Designing a minibinder against a Bacillota cell wall assembly protein

The binder covers a surface of this cell wall assembly protein made of short helices and loops, where aromatic and aliphatic side chains lie among charged groups and exposed backbone. The starting design has 67 residues and meets this surface mainly with its second helix and two strands. All structures and outcomes here express a prediction model's view of the interface, and none is a laboratory measurement.

Target sequence: MKIDEKTSVKPFPSDERIAWFEQSYRIKLPQSYIDFLKKYNGATPITNVLKIDRQEYVIERFLCLLDNPKEHSVDGWYDLTSVLTQLDGRLIDDEELIGMNIIPIAAMFAGDFICLDFRNSENPEIVIWDHEESEELEPATTVIASSFEEFLTMLS

Starting binder sequence: KRWVQQYREYEDEEEMEDIIEEIKEEVEDEEEYEFIAEMLKYFYDIADMFGLPYKFRYFIEDEDDEQ

Folding the sequences together gives this model.
């Protein structure tokens, strides 16, 4: 895995900001993803191809965690909270859910997202969320990795 | 403890401020109230900046399950 570090978005998120995000959505992010955010916040991967079986998926960029997305005319659109707010009910399958359990972390071209999926475990799987097939209260996802660490090894 | 989702839609900053006042009456714990109010203001700014619907989900402790 190679990340274009110059595309990282500053300021990098503090521990306090990450804790706020976790509390807001009632989740606990994997430490490997926290470490990634603090090092590469919203960067574009150089190795941006994910090959699964006979299909190739291309990552546009990772999402970022910003203190105030509205101060960032471009990167604010790729903030974790901004994307969660845009997708909203198309990420949940239970209208009484406390918090969120599908968290977008990277944008793909054409509107799909790579997500942490907490629906089955505190240790989230990695899924592709399909924007064309997903409906309100009916997220359409495909599992692609068992952890964020494994997902990063798959980028080529 | 058990948490209950609350859901609000609003049209502008004035309605957001009204909702903040209502939440203050709903939530006895000052720290919990301040966190929810901060979230609402933050999500209002996001919705306003990106032209998204003004929607807010927040979570309060269910009094019946407080034991």
């Amino acid at each position: 895995m190679k990340i274009d570090e110059k595309t990282s978005v500053k300021p990098f998120p503090s521990d306090e900001r990450i804790a706020w995000f976790e509390q807001s959505y009632r989740i606990k992010l994997p430490q490997s993803y926290i470490d990634f955010l603090k090092k590469y916040n919203g960067a574009t991967p150089i190795t941006n191809v994910l090959k699964i079986d006979r299909q190739e998926y291309v990552i546009e960029r990772f999402l970022c965690l910003l203190d105030n997305p509205k101060e960032h005319s471009v990167d604010g659109w790729y903030d974790l909270t901004s994307v969660l707010t845009q997708l909203d009910g198309r990420l949940i399958d239970d209208e009484e859910l406390i918090g969120m359990n599908i968290i977008p972390i990277a944008a793909m071209f054409a509107g799909d997202f790579i997500c942490l999926d907490f629906r089955n475990s505190e240790n989230p799987e990695i899924v592709i969320w399909d924007h064309e097939e997903s409906e309100e209260l009916e997220p359409a996802t495909t599992v692609i990795a068992s952890s964020f660490e494994e997902f990063l090894t798959m980028l080529s | 403890k058990r948490w209950v989702q609350q859901y609000r839609e609003y049209e502008d900053e004035e309605e957001m401020e009204d909702i903040i006042e209502e939440i203050k009456e709903e939530v006895e714990d000052e720290e919990e109230y301040e966190f929810i109010a901060e979230m609402l203001k933050y999500f209002y700014d996001i919705a306003d900046m990106f032209g998204l619907p003004y929607k807010f989900r927040y979570f309060i402790e269910d009094e019946d399950d407080e034991q």

Each round makes substitutions in the baseline, the best binder so far.

1. F35D, in the binder's second helix, is predicted to impair binding. The phenylalanine rests against target W20, Q23 and S24, whereas the aspartate variant cannot be placed with confidence. A short, charged side chain is probably a poor replacement for a ring covering this patch. F35 stays.

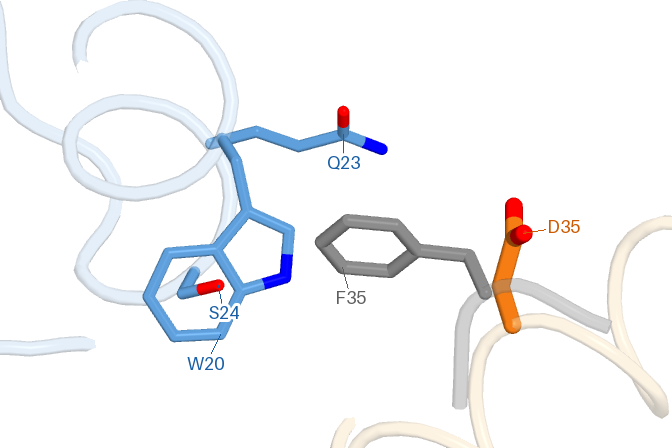
F35D beside target W20, Q23 and S24, with the old side chain in gray, the new one in orange and target residues in blue. These views use one predicted model apiece and draw its polar contacts as dashes; the text follows the consensus of the predictions, so the two can differ.

2. R57G and F59I, both in the second strand, are predicted to be tolerated. Binder R57 gives up hydrogen bonds to the target backbone at L97 and G99, and position 59 loses its packing against target R26, I98 and G99. Neither replacement holds a steady contact, although binder V4 now meets target I98. The contacts do not explain why these losses cost so little. The baseline is unchanged.

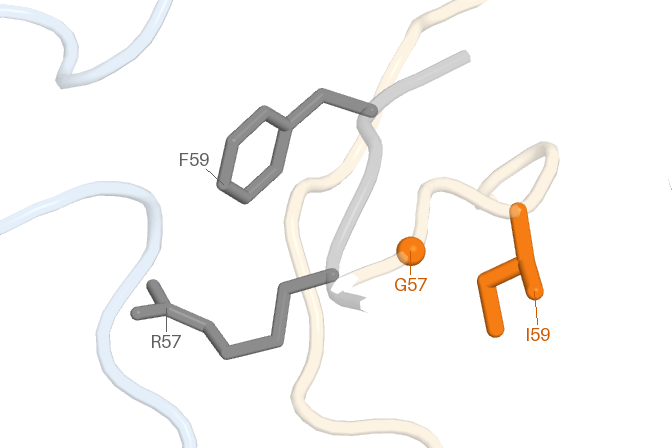
R57G and F59I, with the old binder laid onto the new pose and no target residue near enough to draw.

3. With F59Q alone, predicted affinity holds about level. Glutamine still lies against target R26 and I98 and adds a hydrogen bond to R26, which may make up for the missing ring. The substitution is not carried forward.

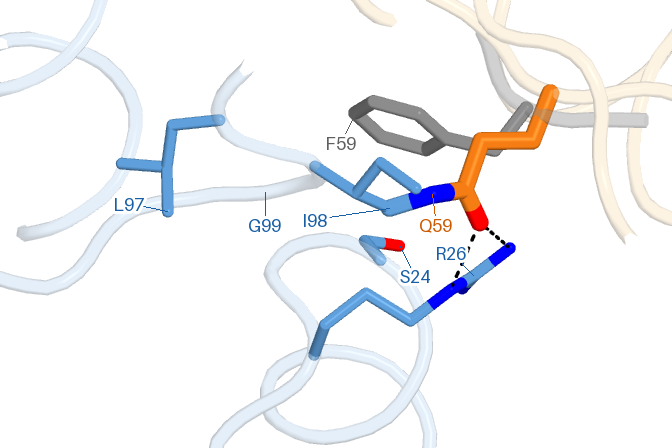
F59Q with target S24, R26, L97, I98 and G99.

4. V4N, in the first strand, is about equal to the baseline by the score. Valine only grazes target I98, and asparagine finds no lasting partner, so this side chain seems to contribute little to the interface. V4 remains.

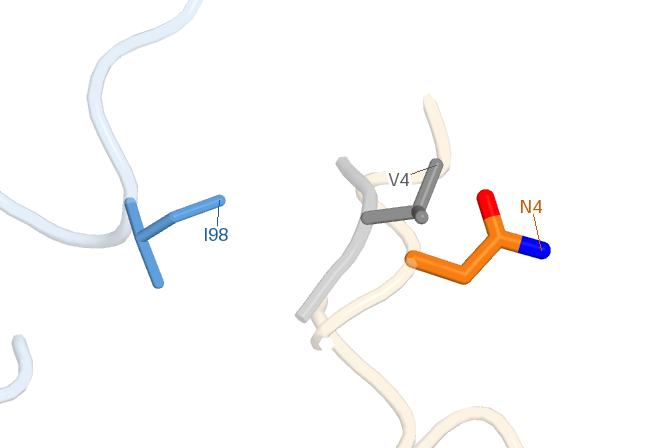
V4N with target I98.

5. Predicted affinity falls with F35S. The ring that covers target W20, Q23 and S24 is removed, and again no reliable pose emerges. Since serine is uncharged, the shortcoming it shares with aspartate may be small size. The baseline stands.

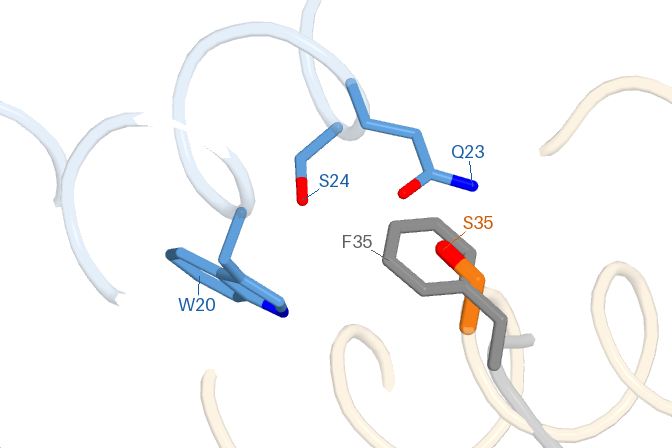
F35S with target W20, Q23 and S24.

6. V4L is predicted to be neutral for binding. Although larger than valine, leucine does not turn the glancing approach to target I98 into steady packing. Neither a polar nor a hydrophobic replacement makes much difference here, and valine is kept.

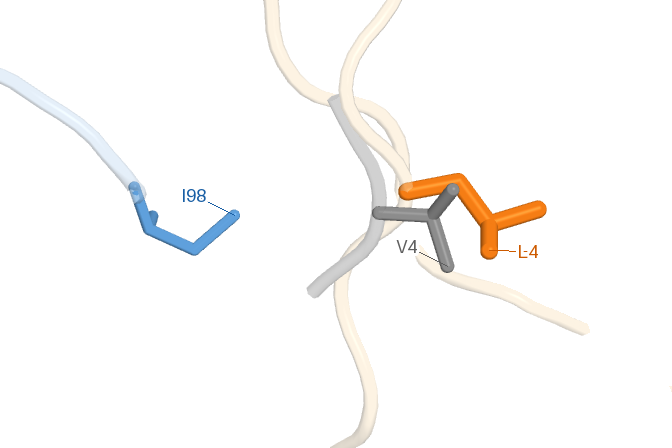
V4L with target I98.

7. W3F, also in the first strand, leaves predicted affinity much as it is. Tryptophan touches target R26 and I98, while phenylalanine reaches only R26. The smaller ring apparently suffices, suggesting that the I98 contact is dispensable from this position. The baseline retains W3.

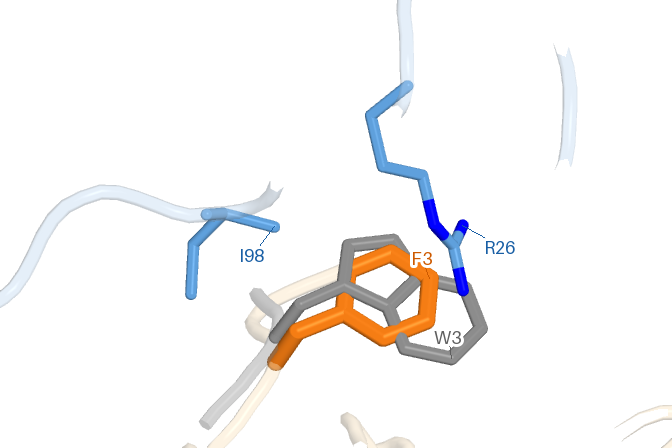
W3F with target R26 and I98.

8. F35H is predicted to improve binding. Histidine preserves the packing against target W20 and Q23 and forms a hydrogen bond to S24. Unlike aspartate or serine, it offers a flat ring together with polar atoms, which plausibly suits a patch where a tryptophan lies beside a hydroxyl group. Elsewhere, binder E38 gains packing and a hydrogen bond with target W20, and binder Y42 bonds to the backbone of target L66. This design becomes the baseline.

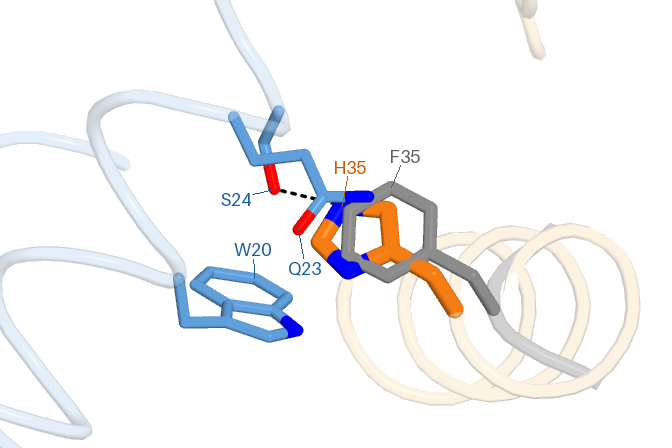
F35H with target W20, Q23 and S24.

9. Q5F, in the first strand, is inferior by the score. Glutamine hydrogen-bonds to the backbone of target E95. The phenyl ring cannot do so and settles against target I92 and L97 instead. The hydrogen bonds just gained by binder E38 and Y42 also disappear. The new packing, even with an added salt bridge from binder E32 to target R26, appears not to repay these losses, and Q5 stays.

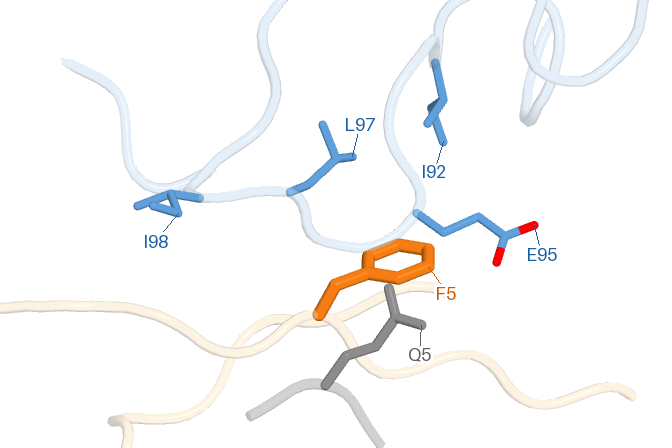
Q5F with target I92, E95, L97 and I98.

10. D45R, in the second helix, is predicted to be damaging. Aspartate lies against target K70 and forms a salt bridge with it, whereas arginine merely brushes target N68. Reversing the charge removes an attraction and may introduce repulsion from the lysine. D45 is retained.

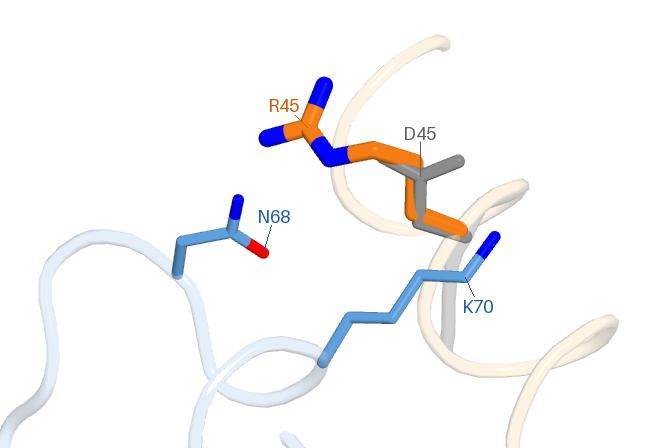
D45R with target N68 and K70.

11. Predicted affinity falls sharply with F59M. In the baseline, binder F59 contacts target R26, I98 and G99, and its backbone hydrogen-bonds to R26. The methionine variant has no trustworthy pose. Loss of the ring is not a sufficient explanation, because glutamine, and isoleucine alongside R57G, are tolerated in the earlier baseline. The cause remains unclear, and F59 stays.

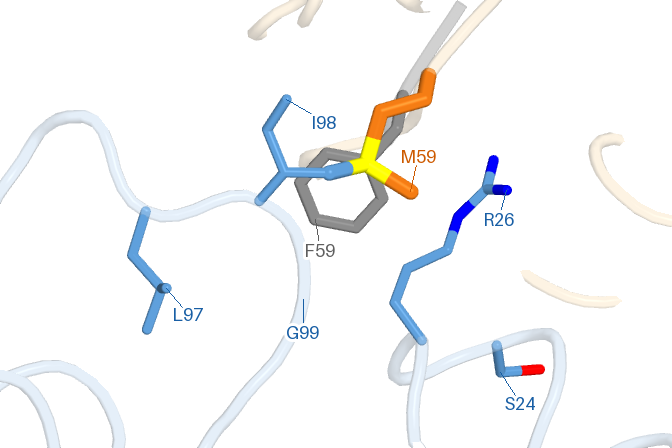
F59M with target S24, R26, L97, I98 and G99.

12. Together, Q5Y and H35M are predicted to impair binding severely. Tyrosine loses the bond to the backbone of target E95 and only skims I92, E96, L97 and I98. Methionine touches target Q23 and S24 but lacks histidine's W20 packing and S24 hydrogen bond, and binder E38 also parts from W20. Either substitution could be responsible, or both, and neither is kept.

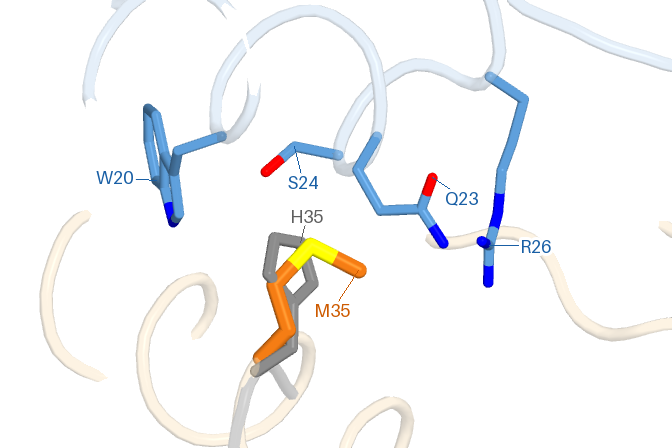
H35M with target W20, Q23, S24 and R26.

13. The pair Q5S and R57H is predicted to be tolerated. The old bonds to the target backbone at E95, L97 and G99 are lost. In exchange, serine lies against target I98 and bonds to its backbone, while histidine bonds to target D88 and touches I92. One set of polar contacts seems to stand in for another, and the baseline does not change.

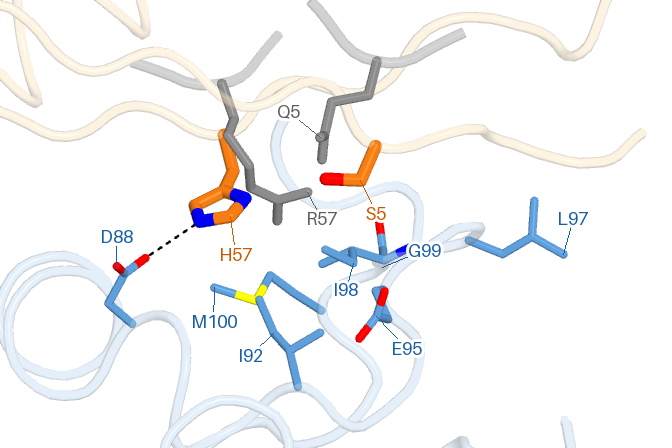
Q5S and R57H with target D88, I92, E95 and L97 through M100.

14. With Y42H, in the second helix, predicted affinity rises. Tyrosine hydrogen-bonds to target R17, D79 and the L66 backbone. Histidine keeps the R17 bond and the packing against target W20 and P69, gives up the D79 and L66 bonds, and bonds to T81, which tyrosine only rests against. The smaller ring may fit better between R17 and T81, a reminder that the geometry of hydrogen bonds can matter more than their number. Y42H joins F35H in the baseline.

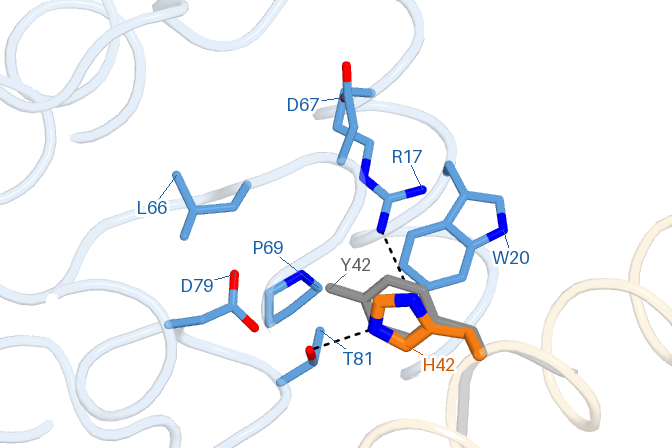
Y42H with target R17, W20, L66, P69, D79 and T81.

15. E38D and F50V, both in the second helix, are predicted to be advantageous as a pair. The shorter acid at position 38 largely withdraws from target W20. Valine at position 50 keeps contact with target W77 and Q86 but leaves S82. Nearby, binder F43 regains target T81, and binder I46 shifts from T81 to target P69. Smaller side chains may let the helix settle differently, though neither substitution is tested alone. Both enter the baseline.

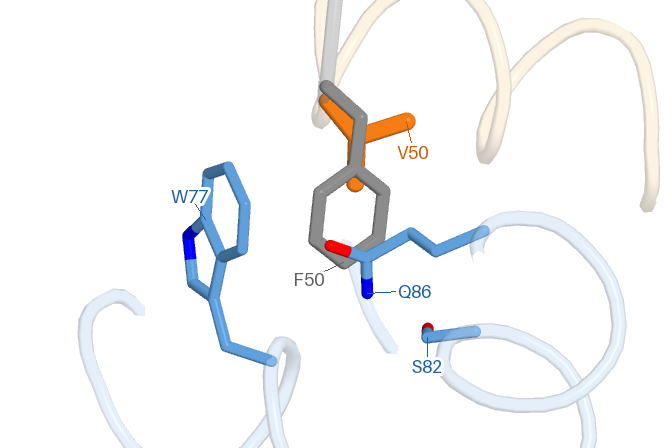
F50V with target W77, S82 and Q86.

16. Q5F, made this time in the updated baseline, is far inferior by the score. The bond to the backbone of target E95 is lost again, and the ring makes only marginal contact with target S24, I98 and G99. Binder W3 also separates from target I98, and binder F59 from target R26, suggesting that the bulky ring disturbs both strands. The substitution is discarded.

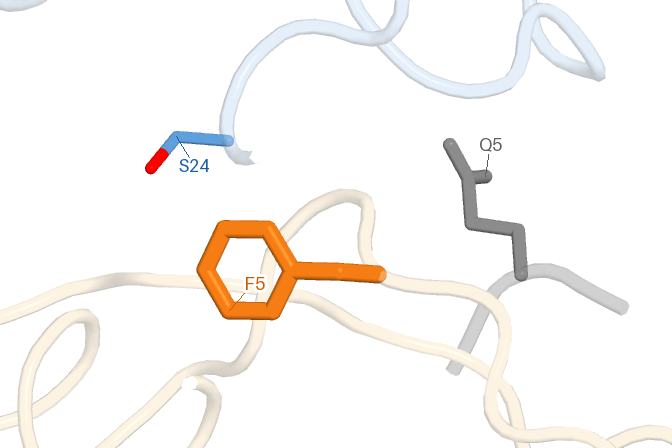
Q5F with target S24, the old binder laid onto the new pose.

The best design overall comes from round 15. It carries F35H, E38D, Y42H and F50V, has a confidently predicted interface, and is far superior to the starting design by the score.

Final binder sequence: KRWVQQYREYEDEEEMEDIIEEIKEEVEDEEEYEHIADMLKHFYDIADMVGLPYKFRYFIEDEDDEQ

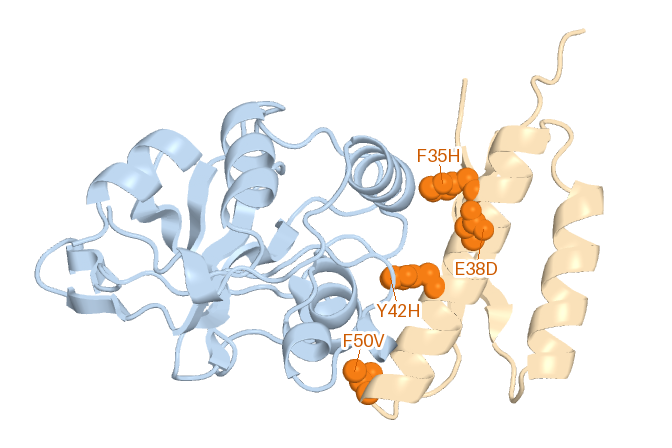
The whole final complex, with the target in pale blue, the binder in pale orange and side chains that differ from the start as orange spheres.

The predictions favor a binder whose second helix carries most of the interface, with compact polar rings at positions 35 and 42. Both histidines lie against target W20, with H35 bonding to target S24 and H42 to target R17 and T81. Binder M39, F43, I46, M49, V50 and the following loop residue L52 supply hydrophobic packing, and valine at 50 is favored at least in combination with aspartate at 38. Acidic side chains suit the neighborhood of target K70: in the final design, binder D45 rests against it and D48 forms the salt bridge.

On the binder's strands, the predictions favor a polar side chain at position 5 that can bond to the target's loop backbone. Positions 3 and 4 accept the replacements tried, as does 57 in paired substitutions, while 59 is less predictable. They disfavor aspartate or serine at 35, arginine at 45, methionine at 59 and a bulky aromatic ring at 5.